# Editing a minibinder against an Imm10 family immunity protein

Our target is an Imm10 family immunity protein from Chitinilyticum.

Target sequence: MPDAFHPIRVDQFHASHDSDEDILTVAFAEGNDPDPENYLILESGEPDELGRCYFEIGDRANSGYDGFAGWSLAGRQIVLHFTAACAQRFTCPGLVLALPDDVEIATVTAALQQALGITAPPLGQHTWPPILP

Starting binder: MSDYKEFLELVKKIPAMVVWRFILRRIRREGDEAIEEFKEVVKEASDEQLERMAEILRIAYRRYGSELALYLAEFVEELLEERRR

Predicted starting complex, target first:
């Protein structure tokens, strides 16, 4: 049986920024249960510790850092691709976030762009000191 | 204080683990002061907000085994019981 992307229907969506810690939290969950079985949590902090983006998929045991290599939008679906290491770990190429009609795509894609840092960020922002070679 | 109040407005529509991560982050940063602030803020919450918060904290206890989450859940539940006498 070929490996398939793991689907999450986005019935719950959250994005917030903790200005004190400069931490962005982005979450997606299927269903309206406060304890969903099918969810993704992303947490991107300041790069005081290498700029890593935490992820958790459905269980705390399914967690790690920097697990996604990229993402794309196709209609109302967002396809998140695991890194090769995470694809092997989870025996799965990535996730598909299915956005119901009442979820605003632009809001979701902006949150993902900021949390994952693997696509072009918004322009005109404060920059960190450059990393010297 | 104001971060907790704004967060209480959001608890109805976000996954429990997101709420718990927010609470835990504040407690790790500020220790007992964050716990006491939480207790003061929830005293002003609606019954609906308290019911949701207690549910969230019980979920955090089940999923992570956090004794702190249990302690806070019992506090919120007692507050609800007092309101319903």
């Amino acid at each position: 049986m070929p490996d398939a992307f793991h689907p999450i229907r986005v019935d719950q969506f959250h994005a917030s920024h903790d200005s004190d810690e400069d931490i962005l939290t982005v979450a997606f969950a299927e269903g309206n249960d406060p304890d969903p079985e099918n969810y993704l949590i992303l947490e991107s902090g300041e790069p005081d510790e290498l700029g890593r983006c935490y992820f958790e998929i459905g269980d705390r045991a399914n967690s790690g850092y920097d697990g996604f290599a990229g993402w794309s939008l196709a209609g109302r679906q967002i396809v998140l691709h695991f890194t090769a290491a995470c694809a092997q770990r989870f025996t799965c190429p990535g996730l598909v976030l299915a956005l119901p009609d009442d979820v605003e795509i632009a809001t979701v894609t902006a949150a993902l762009q900021q949390a994952l840092g693997i696509t072009a960020p918004p322009l005109g922002q404060h920059t960190w000191p450059p990393i010297l070679p | 204080m104001s971060d907790y109040k704004e967060f209480l407005e959001l608890v109805k529509k976000i996954p429990a683990m997101v709420v718990w991560r927010f609470i835990l982050r504040r407690i790790r940063r500020e220790g007992d002061e964050a716990i006491e602030e939480f207790k003061e803020v929830v005293k002003e919450a609606s019954d609906e907000q308290l019911e949701r918060m207690a549910e969230i904290l019980r979920i955090a206890y089940r999923r992570y085994g956090s004794e702190l989450a249990l302690y806070l859940a019992e506090f919120v539940e007692e507050l609800l019981e007092e309101r319903r006498r």

The structures and binding changes we discuss are all computational predictions, not experimental observations.

## Round 1: E55Q

We begin with E55Q in the binder's fourth helix, where the glutamate rests against target P34. By the score, it ties with the starting design, which remains the running best. Glutamine only grazes P34, so neither the charge nor a snug fit seems important here.

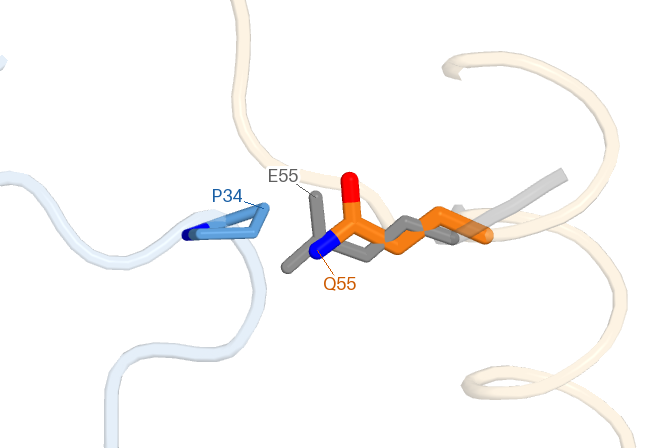
E55Q beside target P34, with the old side chain in gray, the new one in orange and target residues in blue. Throughout, dashed lines are the polar contacts of just the one model drawn; the text follows the consensus of the predictions, so the two can differ.

## Round 2: I14V

Next, I14V shortens a binder loop residue that leans on target H14. The score is essentially unchanged, and we keep isoleucine. Valine still reaches H14, suggesting that the extra carbon adds little.

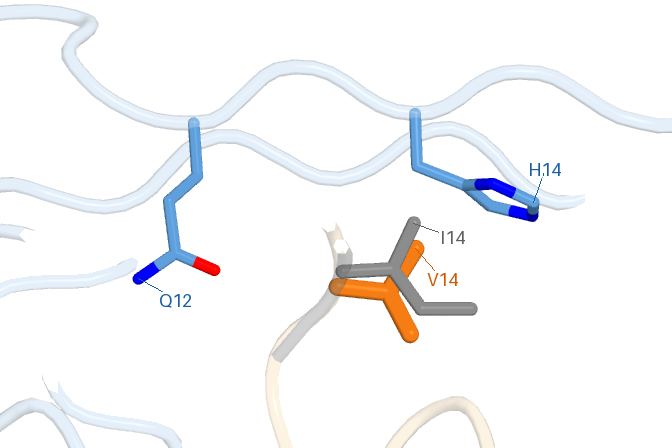
I14V with target Q12 and H14.

## Round 3: R25K, R63F and Y64F

Binder R25, in helix 2, forms salt bridges with target D18 and E43 and touches I23. In helix 4, R63 pairs with target D35 and hydrogen-bonds to the P36 and G58 backbone, while Y64 hydrogen-bonds to target E56 and lies against R60.

The variant is far inferior by the score, and its placement is uncertain. Phenylalanine cannot make those side-chain hydrogen bonds, and lysine offers fewer than arginine, but we cannot separate these possible costs.

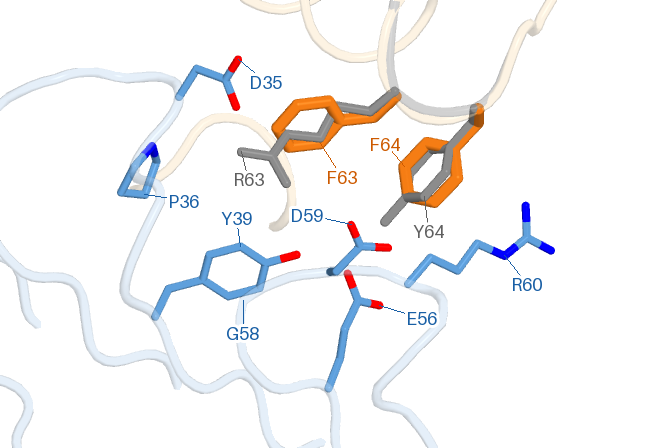
R63F and Y64F, laid onto the earlier design's pose, with target D35, E56 and R60.

## Round 4: I14K, R21N and R63V

These edits replace I14, beside target H14; R63, the partner of target D35; and R21, which extends from helix 2 to pair with target E43 and touch Y54. By the score, the result is greatly inferior. No reliable binding arrangement emerges, plausibly because two arginines facing acidic residues disappear together.

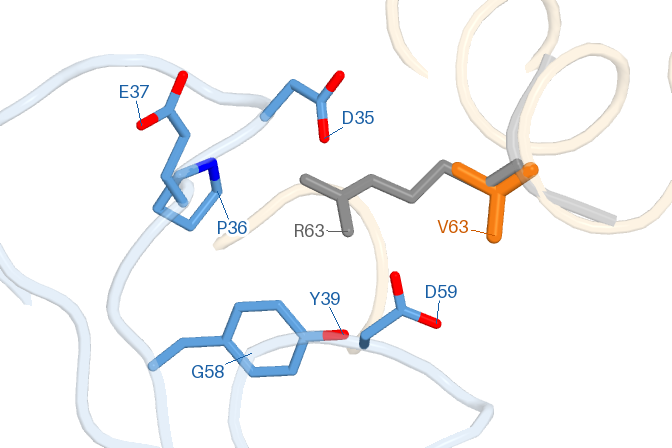
R63V, laid onto the earlier design's pose, with target D35, P36 and G58.

## Round 5: L10V, R21L and Y64L

L10, in the binder's first helix, just brushes target H14. R21 and Y64 supply polar contacts to target E43 and E56, respectively. This combination is inferior by the score, with no dependable pose. Leucine can reproduce neither polar contact, which may explain the decline.

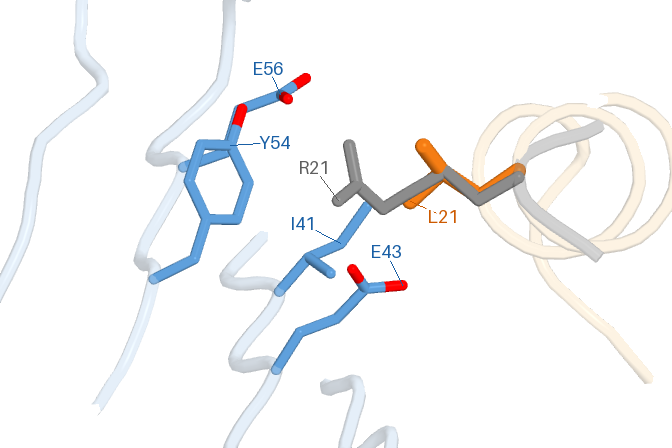
R21L with target I41, E43, Y54 and E56.

## Round 6: D3F

Binder D3 sits in the N-terminal loop, near the similarly charged target D20. With phenylalanine there, the score stays about level, and the edit is not kept. The ring finds no lasting partner, although binder R21 gains contact with target I41. Any repulsion from D20 is probably minor.

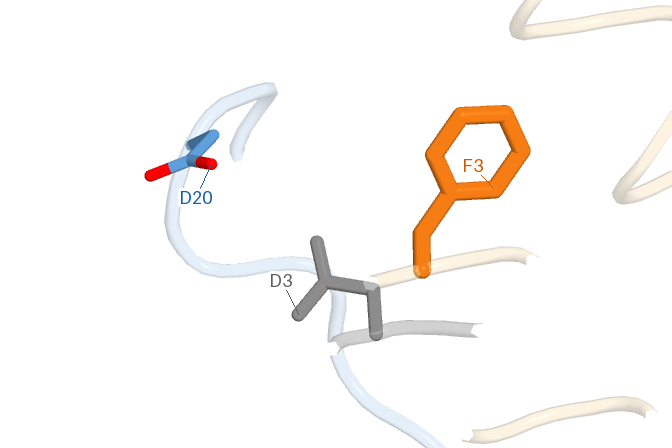
D3F with target D20.

## Round 7: I14H, M17F and R63Y

Three aromatic residues come in, replacing I14 against target H14, M17 in helix 2 at the fringe of target I41, and R63 opposite target D35. The score marks this variant as inferior, and the model cannot place it with confidence. Losing R63's charge could be responsible, as could crowding by the rings.

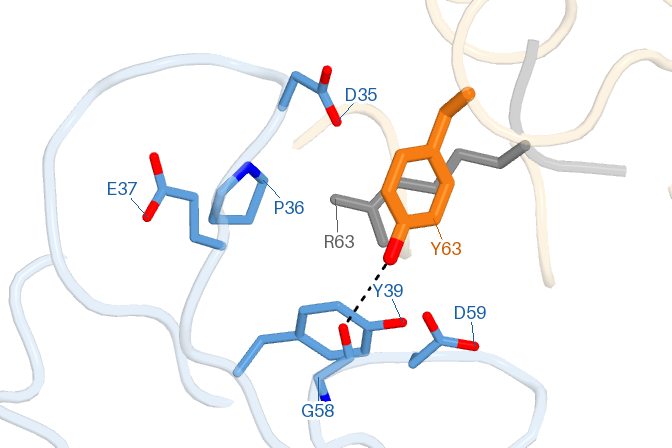
R63Y with target D35, P36 and G58.

## Round 8: R62W

Now consider R62W, which changes a helix 4 arginine paired with target D35. Tryptophan is inferior by the score and leaves the pose in doubt. As this edit stands alone, we can point to position 62, and the likely cost is its salt bridge.

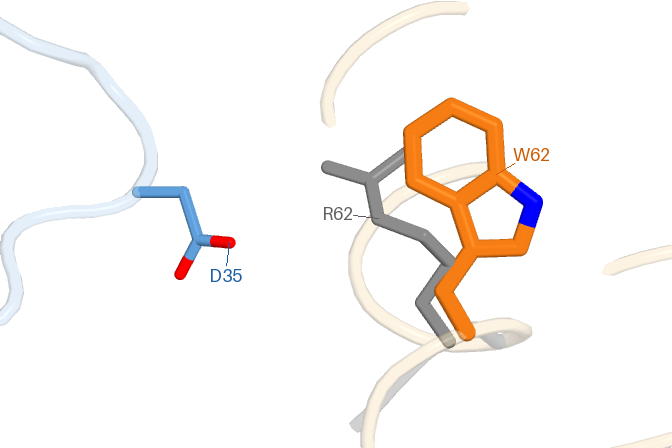
R62W with target D35.

## Round 9: E55I

We return to binder E55, against target P34, with isoleucine. The score hardly moves, so glutamate stays. Isoleucine makes no persistent target contact, while binder V18 trades target H14 for T25. The P34 contact again looks dispensable at this position.

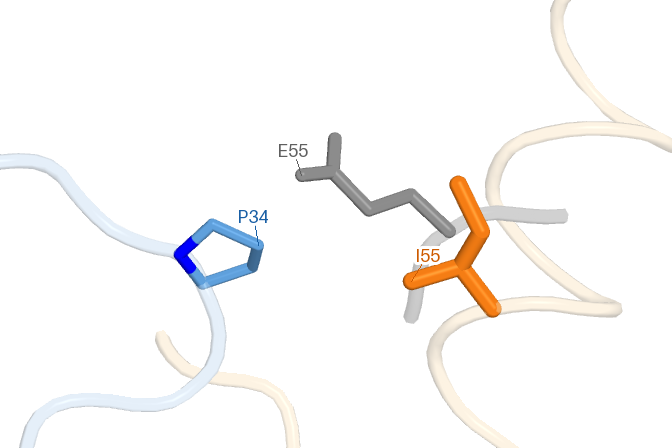
E55I with target P34.

## Round 10: L10A, M17Y and V18R

Binder L10 and M17 only skim target H14 and I41, respectively, whereas V18, in helix 2, sits firmly against both. Together the edits are far inferior by the score. We have no trustworthy pose, but a long, charged arginine may fit poorly in valine's partly hydrophobic site. The other edits could also contribute.

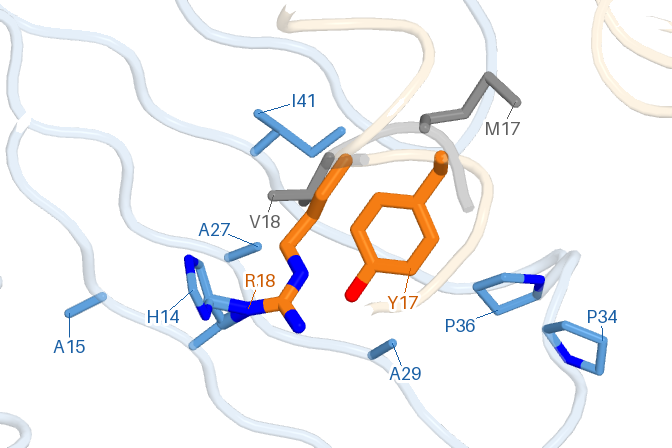
V18R and M17Y with target H14, A27 and I41.

## Round 11: P15K

P15 lies in the binder loop just before helix 2, touching target P36. Lysine here proves inferior by the score, and the complex becomes uncertain. Its charge may be unwelcome among the target's nearby hydrophobic side chains.

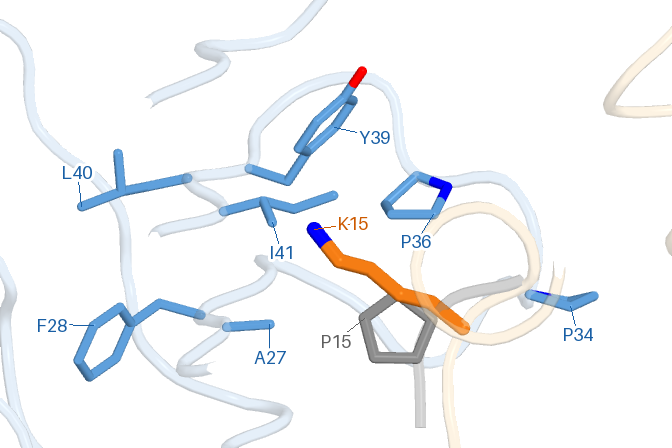
P15K with target P36, Y39 and I41.

## Round 12: L10F, R21L and I59L

Here the edits affect L10, at the edge of target H14; R21, paired with target E43; and I59, which lies in helix 4 against target P34 and D35. By the score, we get an inferior design, without a convincing pose. R21L recurs from round 5, making the lost salt bridge a suspect, though not an isolated cause.

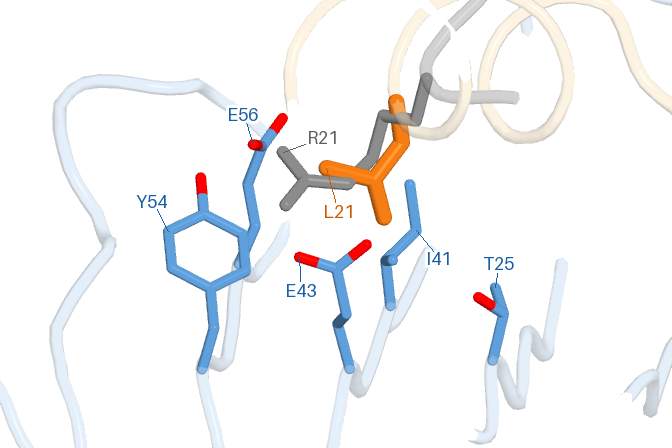
R21L with target T25, I41, E43 and Y54.

## Round 13: R62E

R62E reverses the binder's charge at a salt bridge with target D35. The outcome is inferior by the score, and the docking is unsettled. Glutamate would be expected to repel D35. Taken with the tryptophan result, this suggests that position 62 needs a positive charge.

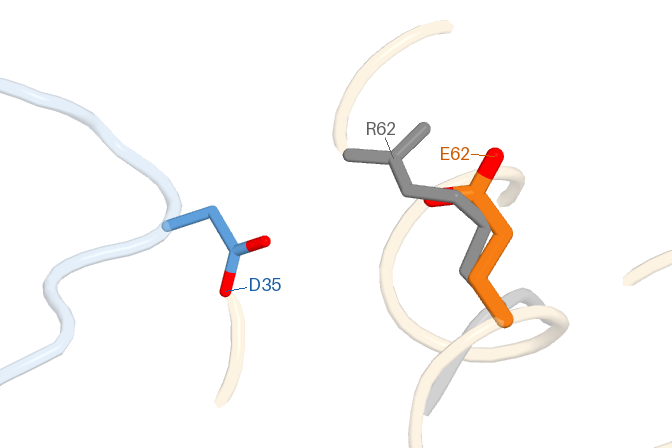
R62E with target D35.

## Round 14: I14L, P15E and E55R

Binder I14, P15 and E55 touch target H14, P36 and P34, respectively. Changing all three gives a variant that is inferior by the score and cannot be positioned reliably. As in round 11, a charge at position 15 may be the trouble, although the accompanying edits cloud that reading.

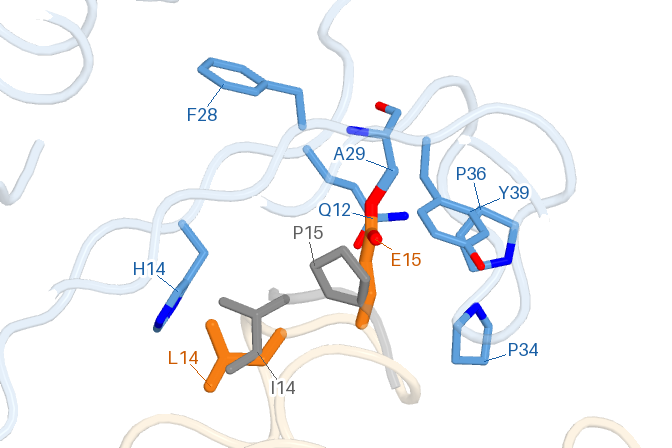
P15E and I14L with target H14, P36 and Y39.

## Round 15: I14M, R29L and R63N

Alongside I14 at target H14 and R63 at target D35, this round changes R29, a helix 2 residue paired with target D18 and E21. The starting design still leads, as this one is inferior by the score. Its pose is doubtful, perhaps because two positive charges no longer meet the acidic target surface.

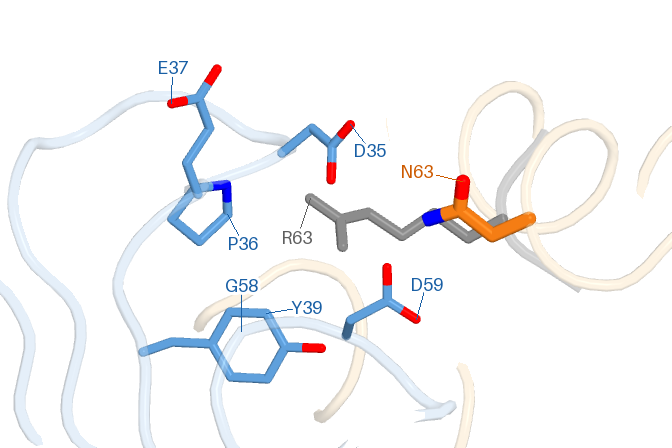
R63N with target D35, P36 and G58.

## Round 16: P15M

We revisit binder P15, whose ring contacts target P36, with methionine. This design is superior by the score and becomes the running best. Methionine keeps P36 and also reaches target Y39 and I41. A flexible, uncharged side chain apparently suits this hydrophobic patch, which would also explain why the lysine and glutamate variants fare worse.

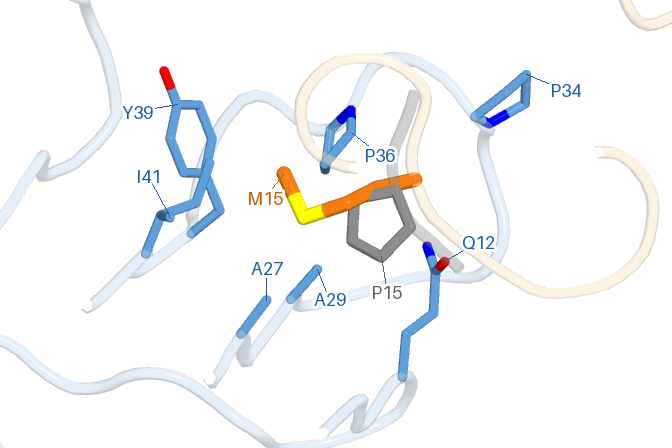
P15M with target P36, Y39 and I41.

## Round 17: I14E, R21V and R63K

With M15 in place, the edits fall on I14 at target H14, R21 at target E43 and Y54, and R63 at target D35 and the nearby backbone. The score puts this variant as far inferior to the running best, and no clear pose emerges. Valine cannot pair with E43, and lysine may not reproduce arginine's hydrogen bonds despite keeping its charge. Blame remains shared.

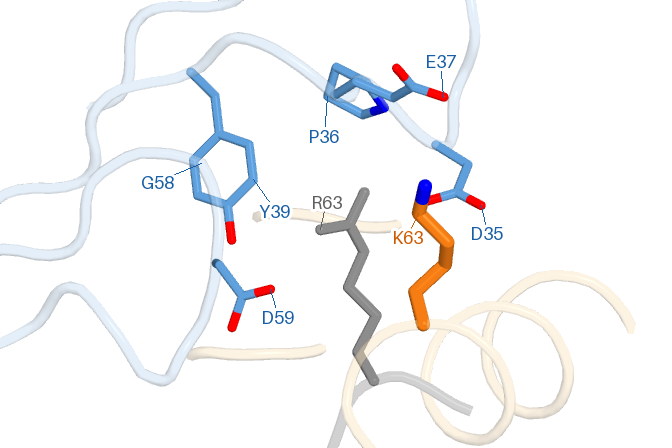
R63K with target D35, P36 and G58.

## Round 18: K12S, I14S and F22R

Binder K12, in helix 1, and F22, in helix 2, have no regular target partners, while I14 touches target H14. By the score, the variant is far superior, and all three edits join M15 in the running best.

R22 now lies against target D18 and forms a salt bridge with it. S14 still touches target H14, and S12 stays free of steady contacts. Elsewhere, binder R21 gains a hydrogen bond to target Y54, while Y64 loses its bond to target E56. The added salt bridge is an attractive explanation, but no variant tests F22R alone.

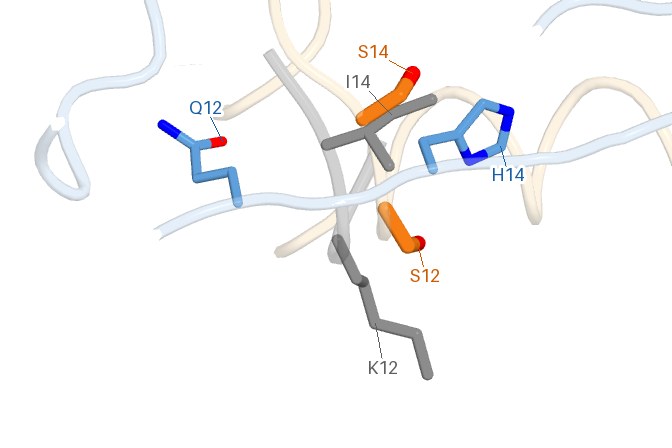
I14S and K12S with target Q12 and H14.

## The overall best design

The best design carries K12S, I14S, P15M and F22R. It is far superior to the start by the score, and its interface is predicted with confidence.

Its sequence: MSDYKEFLELVSKSMAMVVWRRILRRIRREGDEAIEEFKEVVKEASDEQLERMAEILRIAYRRYGSELALYLAEFVEELLEERRR

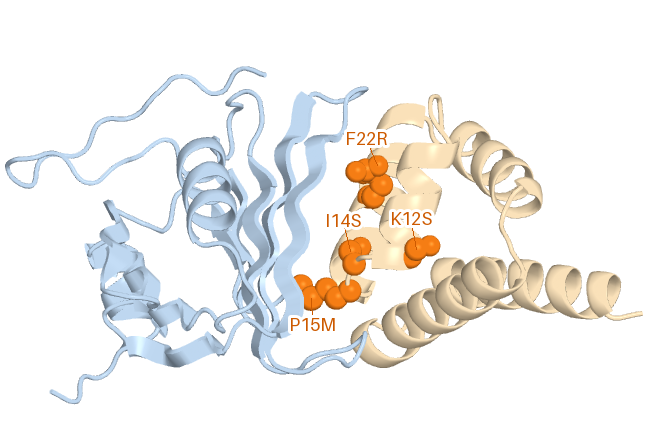
The whole final complex, with the target in pale blue, the binder in pale orange and side chains that differ from the start as orange spheres.

## What this target wants from a binder

The predictions favor two groups of arginines facing the target's acidic residues. On binder helix 2, R21, R22, R25 and R29 engage target D18, E21 and E43. On helix 4, R62 and R63 meet target D35, with R63 also reaching D59 and the backbone. Only R62 is tested alone, but every variant that removes one of these arginines fares worse.

Between these groups, the predictions favor hydrophobic side chains: binder M15 against target P36, Y39 and I41, and V18 against target T25 and I41. Binder I59 covers target P34 and D35, Y64 rests on target R60, and the backbone of binder A16 hydrogen-bonds to target P34.

Binder positions 3 and 55 tolerate the single edits tried, and position 14 accommodates smaller residues such as valine or serine. For predicted binding, avoid stripping away the arginines, placing a charge at position 15 or, more tentatively, putting a bulky charged residue at position 18.